Student: The target is an antibiotic biosynthesis monooxygenase from Celeribacter, or possibly one domain of it, and the binder is a nanobody.

Target: MNIQMIETVIFQLAEGATETDLAARAQDLEAYFLTFPGYLGRALYKREDGNWVDQISWADQATMEACDAGFRDHPAAAPYMALVKPESVIMHRTPPIFAKAADLEAA

Starting nanobody: QLQLVESGGGLVQAGGSLRLSCTASGSTLHAGWFRQGPGKEREFVAYILDYVGFLYYADSVKGRFTISRDNAKNTLYLQMNSLKSEDTAVYYCAALDRSDGDLYVWGKGTRVTVSS

Where do they meet?

Tutor: The site spans the target's helical residues from Asp68 to Met81, the stretch around Pro86 and Val89, and a strand from Ile90 to Arg93. Numbering is sequential along each chain, with no antibody scheme. All structures and binding changes here come from computation, not measurement.

Student: With L49V, Y51Q and V52F in the first trial, does the binder hold on any differently?

Tutor: Yes, its predicted hold is far weaker. Originally, binder Leu49 rests on target Val89, Tyr51 on target Met91 and Arg93, and Val52 on target Asp68 and Phe71. Shrinking two side chains and enlarging the third may spoil the fit, but the variant cannot be placed reliably, so its contacts are unknown.

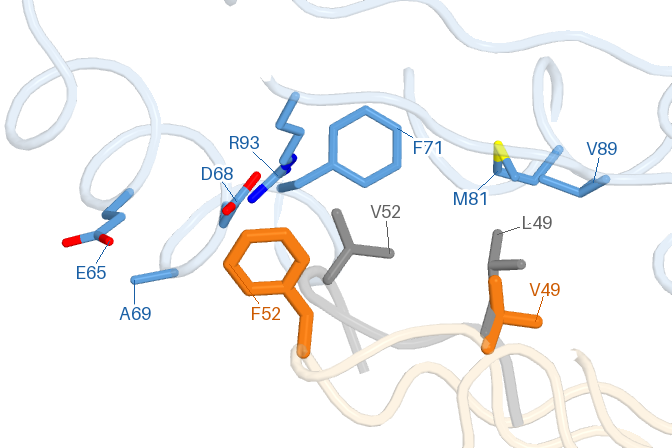
L49V and V52F on the earlier pose near target Asp68, Phe71 and Val89, with old side chains gray, new ones orange and target residues blue. The close-ups each come from a single predicted structure, whose polar contacts are dashed; the text counts only contacts that most of the models share.

Student: Does H30F make the binder less sticky?

Tutor: Yes, much less sticky in the prediction. Binder His30 lies against target Met91. Phenylalanine ordinarily suits methionine, yet no dependable pose emerges; perhaps the position needs something smaller or more polar.

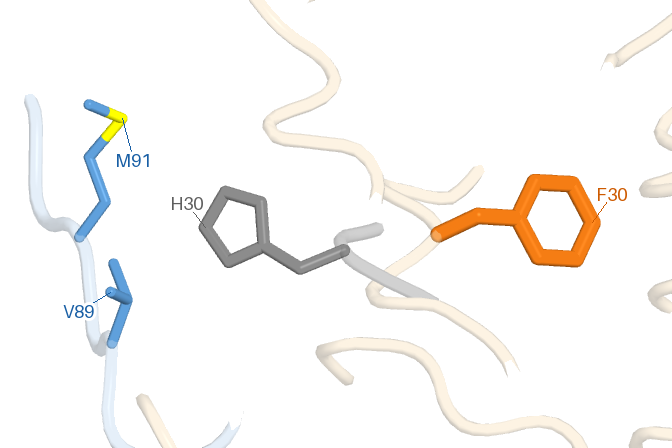
H30F beside target Val89 and Met91.

Student: Does H30M do anything to binding?

Tutor: Yes, it weakens predicted binding, though less severely. The placement is again uncertain. Since a flexible nonpolar side chain also falls short, the polarity of binder His30 may matter.

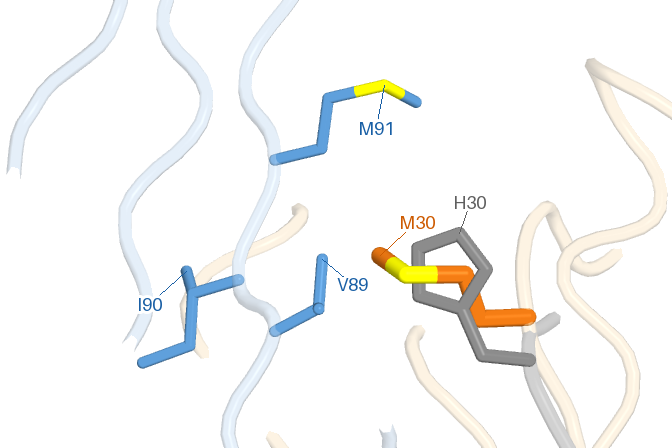
H30M beside target Val89, Ile90 and Met91.

Student: Do Y56H and Y104V reduce the hold?

Tutor: Yes, the modelled hold is greatly reduced. Binder Tyr56 hydrogen-bonds to the target's Met81 backbone and lies against Met81 and Pro86, while binder Tyr104 meets target Glu87. Histidine may be too short for that bond, though there is no trustworthy structure to check.

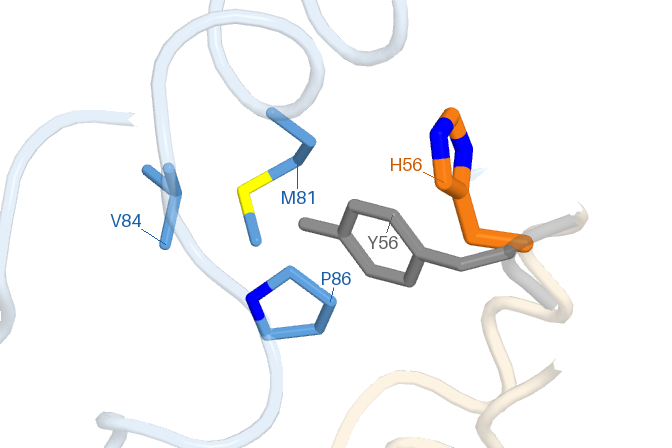
Y56H on the earlier pose, near target Met81, Val84 and Pro86.

Student: What is the expected outcome of Y47R with Y51K?

Tutor: Probably much diminished binding, with no settled pose. Binder Tyr47 covers target Pro86 and Glu87. Both mutations replace a broad ring with a flexible, positive chain, and the lysine could be repelled by target Arg93.

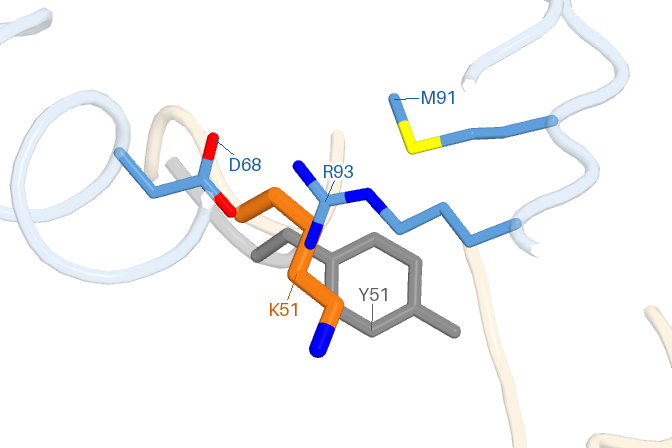
Y51K near target Asp68, Met91 and Arg93.

Student: If Y47R comes with D50E instead, does the binder hold differently?

Tutor: Yes, it is predicted to lose much of its hold, and its position is unresolved. Binder Asp50 only grazes target Met91, so I suspect the lost Tyr47 ring, although neither trial isolates it.

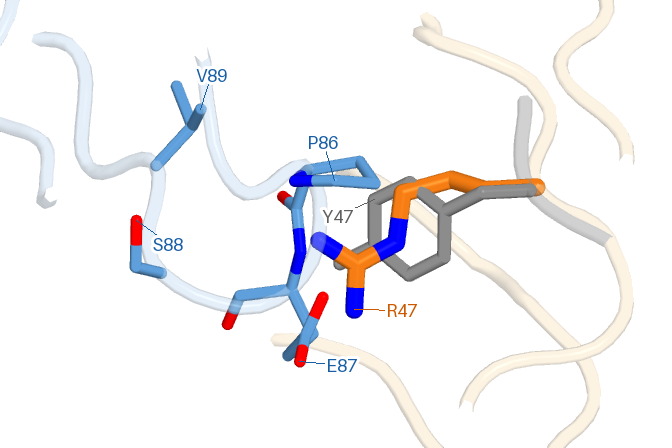
Y47R on the earlier pose, near target Pro86 and Glu87.

Student: Is the binder less sticky with V52T, Y56L and Y104W?

Tutor: Yes, it is computed to be far less sticky. Threonine brings polarity beside target Phe71, leucine lacks the hydroxyl for target Met81, and tryptophan adds bulk near target Glu87. Without a credible pose, any could be responsible.

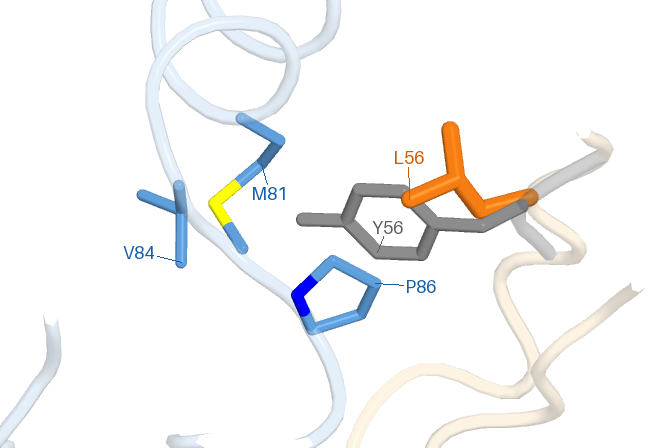
Y56L on the earlier pose, near target Met81 and Pro86.

Student: Do H30Y, G53D and Y56E affect binding at all?

Tutor: Yes, they sharply weaken predicted binding and leave the new contacts unknown. Binder Gly53 hydrogen-bonds through its backbone to target Arg72, which aspartate could also do. Enlarging binder residue 30 and removing the Tyr56 ring seem likelier causes.

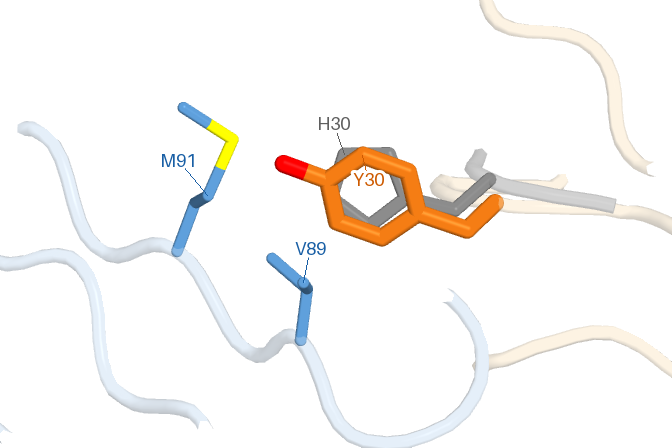
H30Y on the earlier pose, near target Val89 and Met91.

Student: Do L49K, Y56V and D102Y loosen the hold?

Tutor: Yes, the expected hold is far looser, with no convincing arrangement. Besides losing binder Tyr56, this puts a charge beside the target's nonpolar Val89 and removes binder Asp102, which hydrogen-bonds to target His92. Each could hurt.

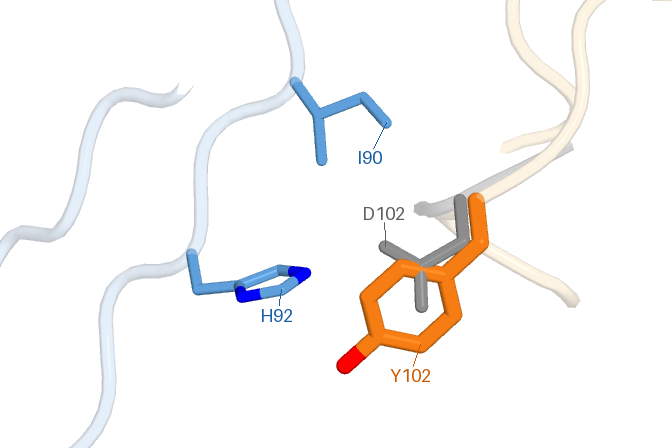
D102Y on the earlier pose, near target Ile90 and His92.

Student: What should we expect from Y51F with Y56D?

Tutor: Probably greatly diminished binding. The geometry is uncertain, but phenylalanine keeps a ring for target Met91, whereas aspartate offers little to target Met81 and Pro86. That makes Y56D the stronger suspect.

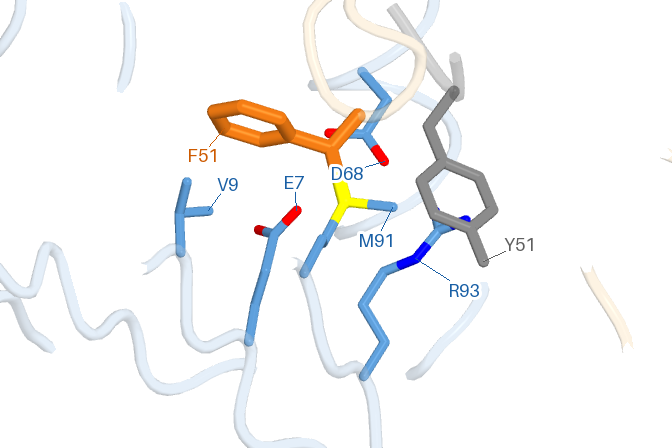
Y51F near target Asp68, Met91 and Arg93.

Student: With D50N and D102E, does the hold change?

Tutor: Yes, the predicted hold slips. One mutation removes a charge near target Met91, and the other lengthens the acid that meets target His92. No reliable contacts are available to explain the loss. The starting nanobody remains the best design so far.

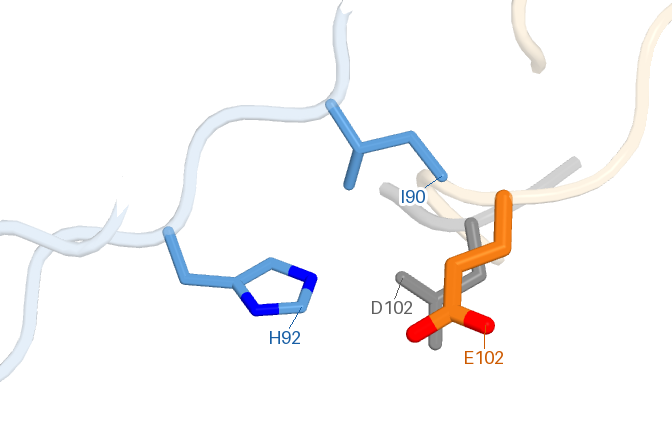
D102E beside target Ile90 and His92.

Student: Does G101P make it less sticky?

Tutor: No, it is predicted to be far stickier, and becomes the best design so far. Binder Gly101 only brushes target Ile90, and proline brushes both Ile90 and Met91. Elsewhere, binder Phe54 gains target Phe71 and Ala77, while binder Val52 loses target Asp68. Proline's own contacts hardly explain so large a gain; it may stiffen the loop in a useful shape.

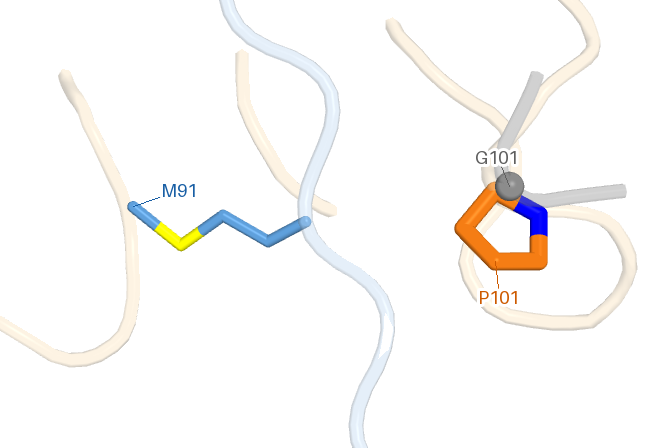
G101P beside target Met91.

Student: On that Pro101 design, do Y56L and Y104I do anything?

Tutor: Yes, they greatly weaken computed binding. Leucine still lies against target Met81 and Pro86 but loses the backbone hydrogen bond. Isoleucine sits against target Glu87, which binder Tyr104 now only skims. Binder Leu49 and Val52 gain contacts, while binder Leu96 leaves target Ile90. The missing bond is a plausible cause, suggesting that nonpolar contact alone cannot replace Tyr56.

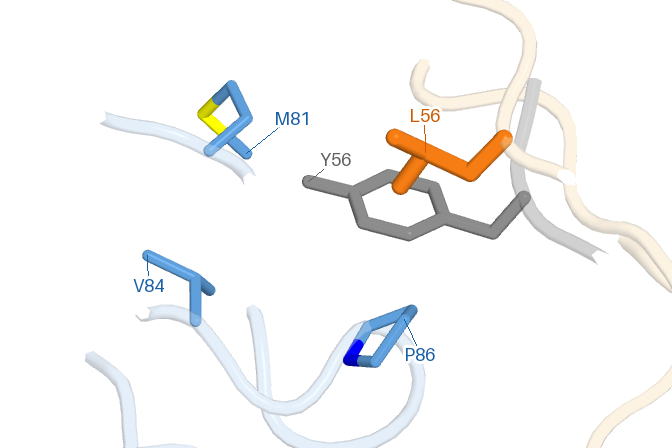
Y56L beside target Met81, Val84 and Pro86.

Student: Do G53D and L96R reduce the hold?

Tutor: No, the predicted hold becomes firmer, and both are carried forward. Binder Asp53 keeps the backbone bond to target Arg72, and Arg96, like leucine, leans on target Ile90. Binder Val52 regains target Asp68 and binder Pro101 reaches target His92, though binder Phe54 loses target Phe71. The new charges may complement target Arg72 and Glu87, but their contributions cannot be separated.

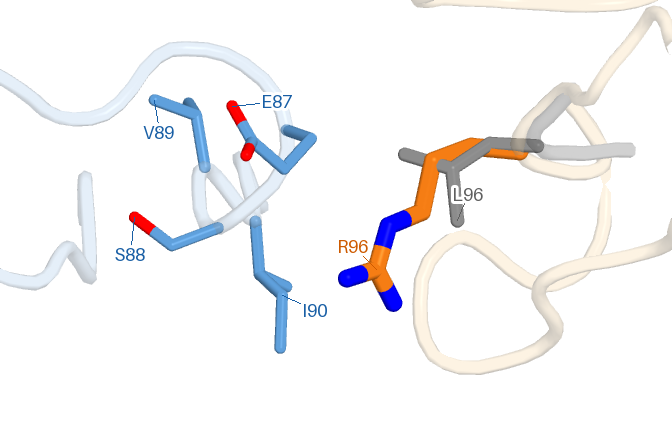
L96R beside target Glu87, Val89 and Ile90.

Student: What is the expected outcome of L55Y, R96S and D102G?

Tutor: Probably much diminished binding. Binder Ser96 gives up target Ile90, and Gly102 loses the bond to target His92. Contacts from binder His30 to target Val89 and binder Pro101 to target His92 also vanish. Binder Tyr55 only grazes target Arg72, where leucine had no lasting contact, apparently too little to offset those losses.

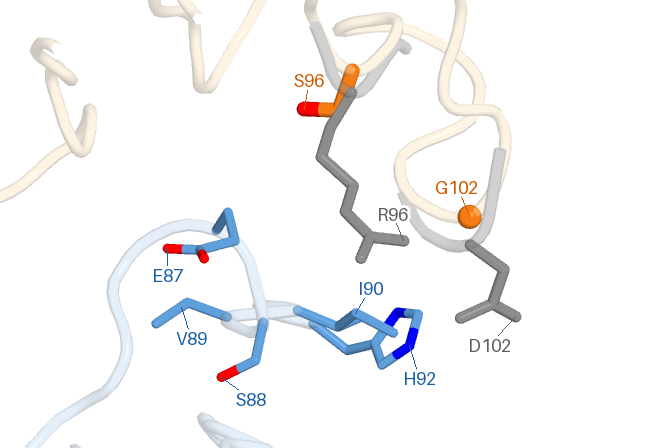
R96S and D102G near target Glu87, Ile90 and His92.

Student: If we swap in V52I and D102E, does the binder hold differently?

Tutor: Yes, it is modelled to hold better, and both stay. Binder Ile52 keeps target Asp68 and Phe71 with a larger nonpolar side chain. Binder Glu102 preserves the bond to target His92 and now also rests against that residue and Ile90. Extra reach may help, although D102E fares worse in the earlier trial with D50N, so context or its partner mutation may matter.

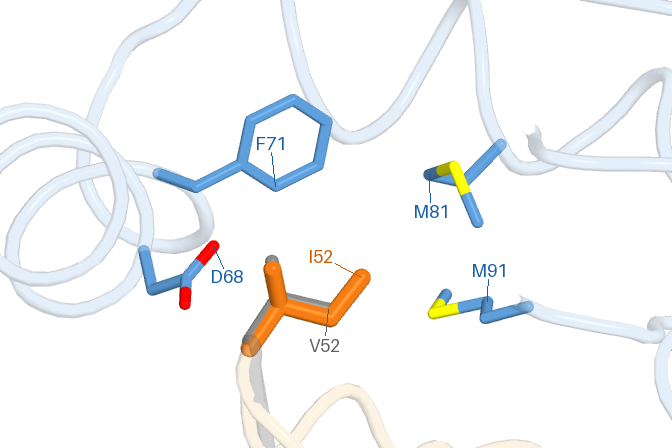
V52I among target Asp68, Phe71, Met81 and Met91.

Student: Is it less sticky with L29G, H30N and Y51F?

Tutor: No, the prediction is stickier, making this the best design so far. Binder His30 lies against target Val89 and Met91, whereas Asn30 hydrogen-bonds to the Val89 backbone, consistent with a preference for a compact polar residue. Binder Phe51 retains target Met91 and Arg93, so the hydroxyl looks dispensable. Binder residue 29 has no lasting contact either way.

Binder Leu49 also gains target Met91 and binder Pro101 gains target Ile90, while binder Glu102 keeps its bond to target His92 but no longer rests on it. No single mutation can take the credit.

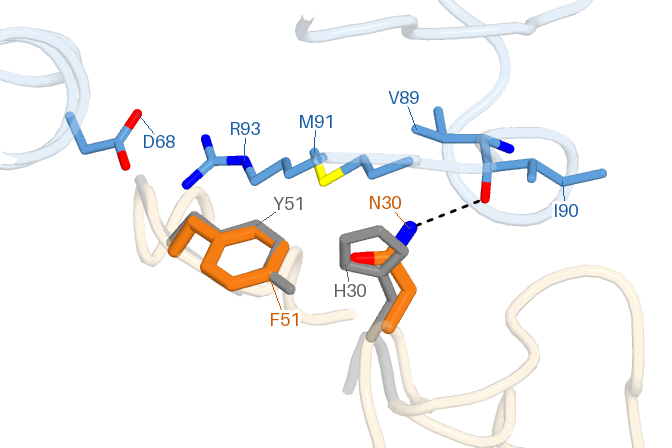
Y51F and H30N near target Val89, Met91 and Arg93.

Student: Do D50L and Y56L change binding at all?

Tutor: Yes, they weaken predicted binding greatly. Binder residue 50 still only skims target Met91. Binder Leu56 keeps target Met81 and Pro86 but again lacks the hydrogen bond, and binder Leu49 loses target Met91. A new salt bridge from binder Asp53 to target Arg72 apparently cannot compensate.

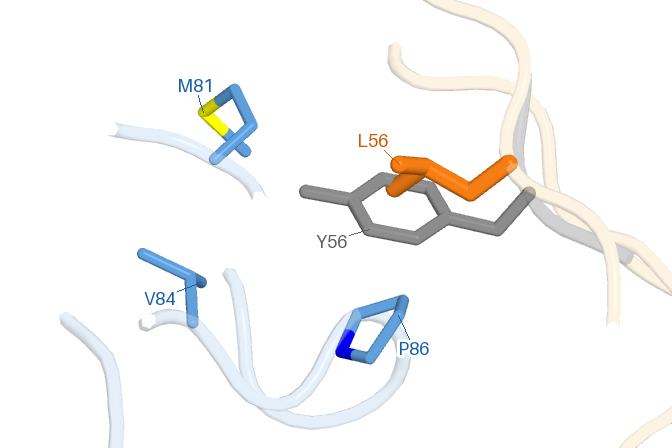
Y56L near target Met81, Val84 and Pro86.

Student: Which design is best overall?

Tutor: The one carrying L29G, H30N, Y51F, V52I, G53D, L96R, G101P and D102E. It is predicted to bind far better than the start, with a confidently modelled interface.

Final nanobody: QLQLVESGGGLVQAGGSLRLSCTASGSTGNAGWFRQGPGKEREFVAYILDFIDFLYYADSVKGRFTISRDNAKNTLYLQMNSLKSEDTAVYYCAARDRSDPELYVWGKGTRVTVSS

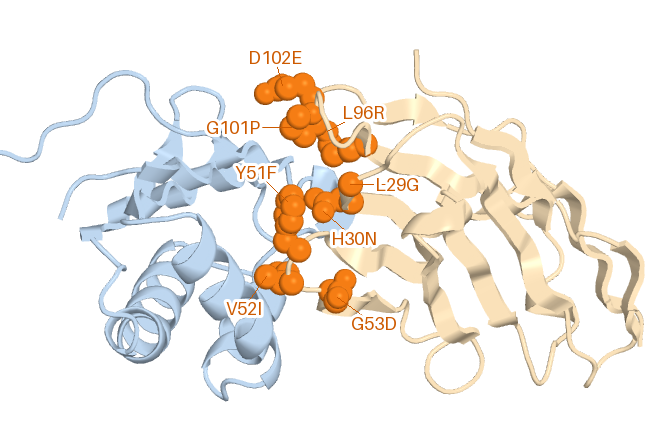
The final complex, with the target pale blue, the binder pale orange and side chains that differ from the start as orange spheres.

Student: So what does this target want from a binder?

Tutor: The predictions favor nonpolar coverage combined with hydrogen bonds to the target's backbone. Binder Tyr56 supplies both at target Met81. Every variant replacing it fares far worse, though always alongside other mutations.

They also favor binder rings at 34, 44 and 47 over target Pro86 and Glu87, at 51 against target Met91 and Arg93, and at 54 on the target's helical surface. Aliphatic binder Leu49 and Ile52 cover target Val89 and Phe71, respectively.

Along the target's strand, the favored binder has proline at 101, the only gain isolated to one mutation, and an acid at 102 reaching target His92. Its compact, polar Asn30 bonds to the target's Val89 backbone. Its long Arg96 lies on target Ile90 and, in the final model, bonds to the backbone of target Glu87 and Val89.

The predictions argue against large nonpolar residues at binder position 30 and, less directly, against replacing Tyr56, putting positive charges at 47, 49 or 51, or trimming 96 and 102 together.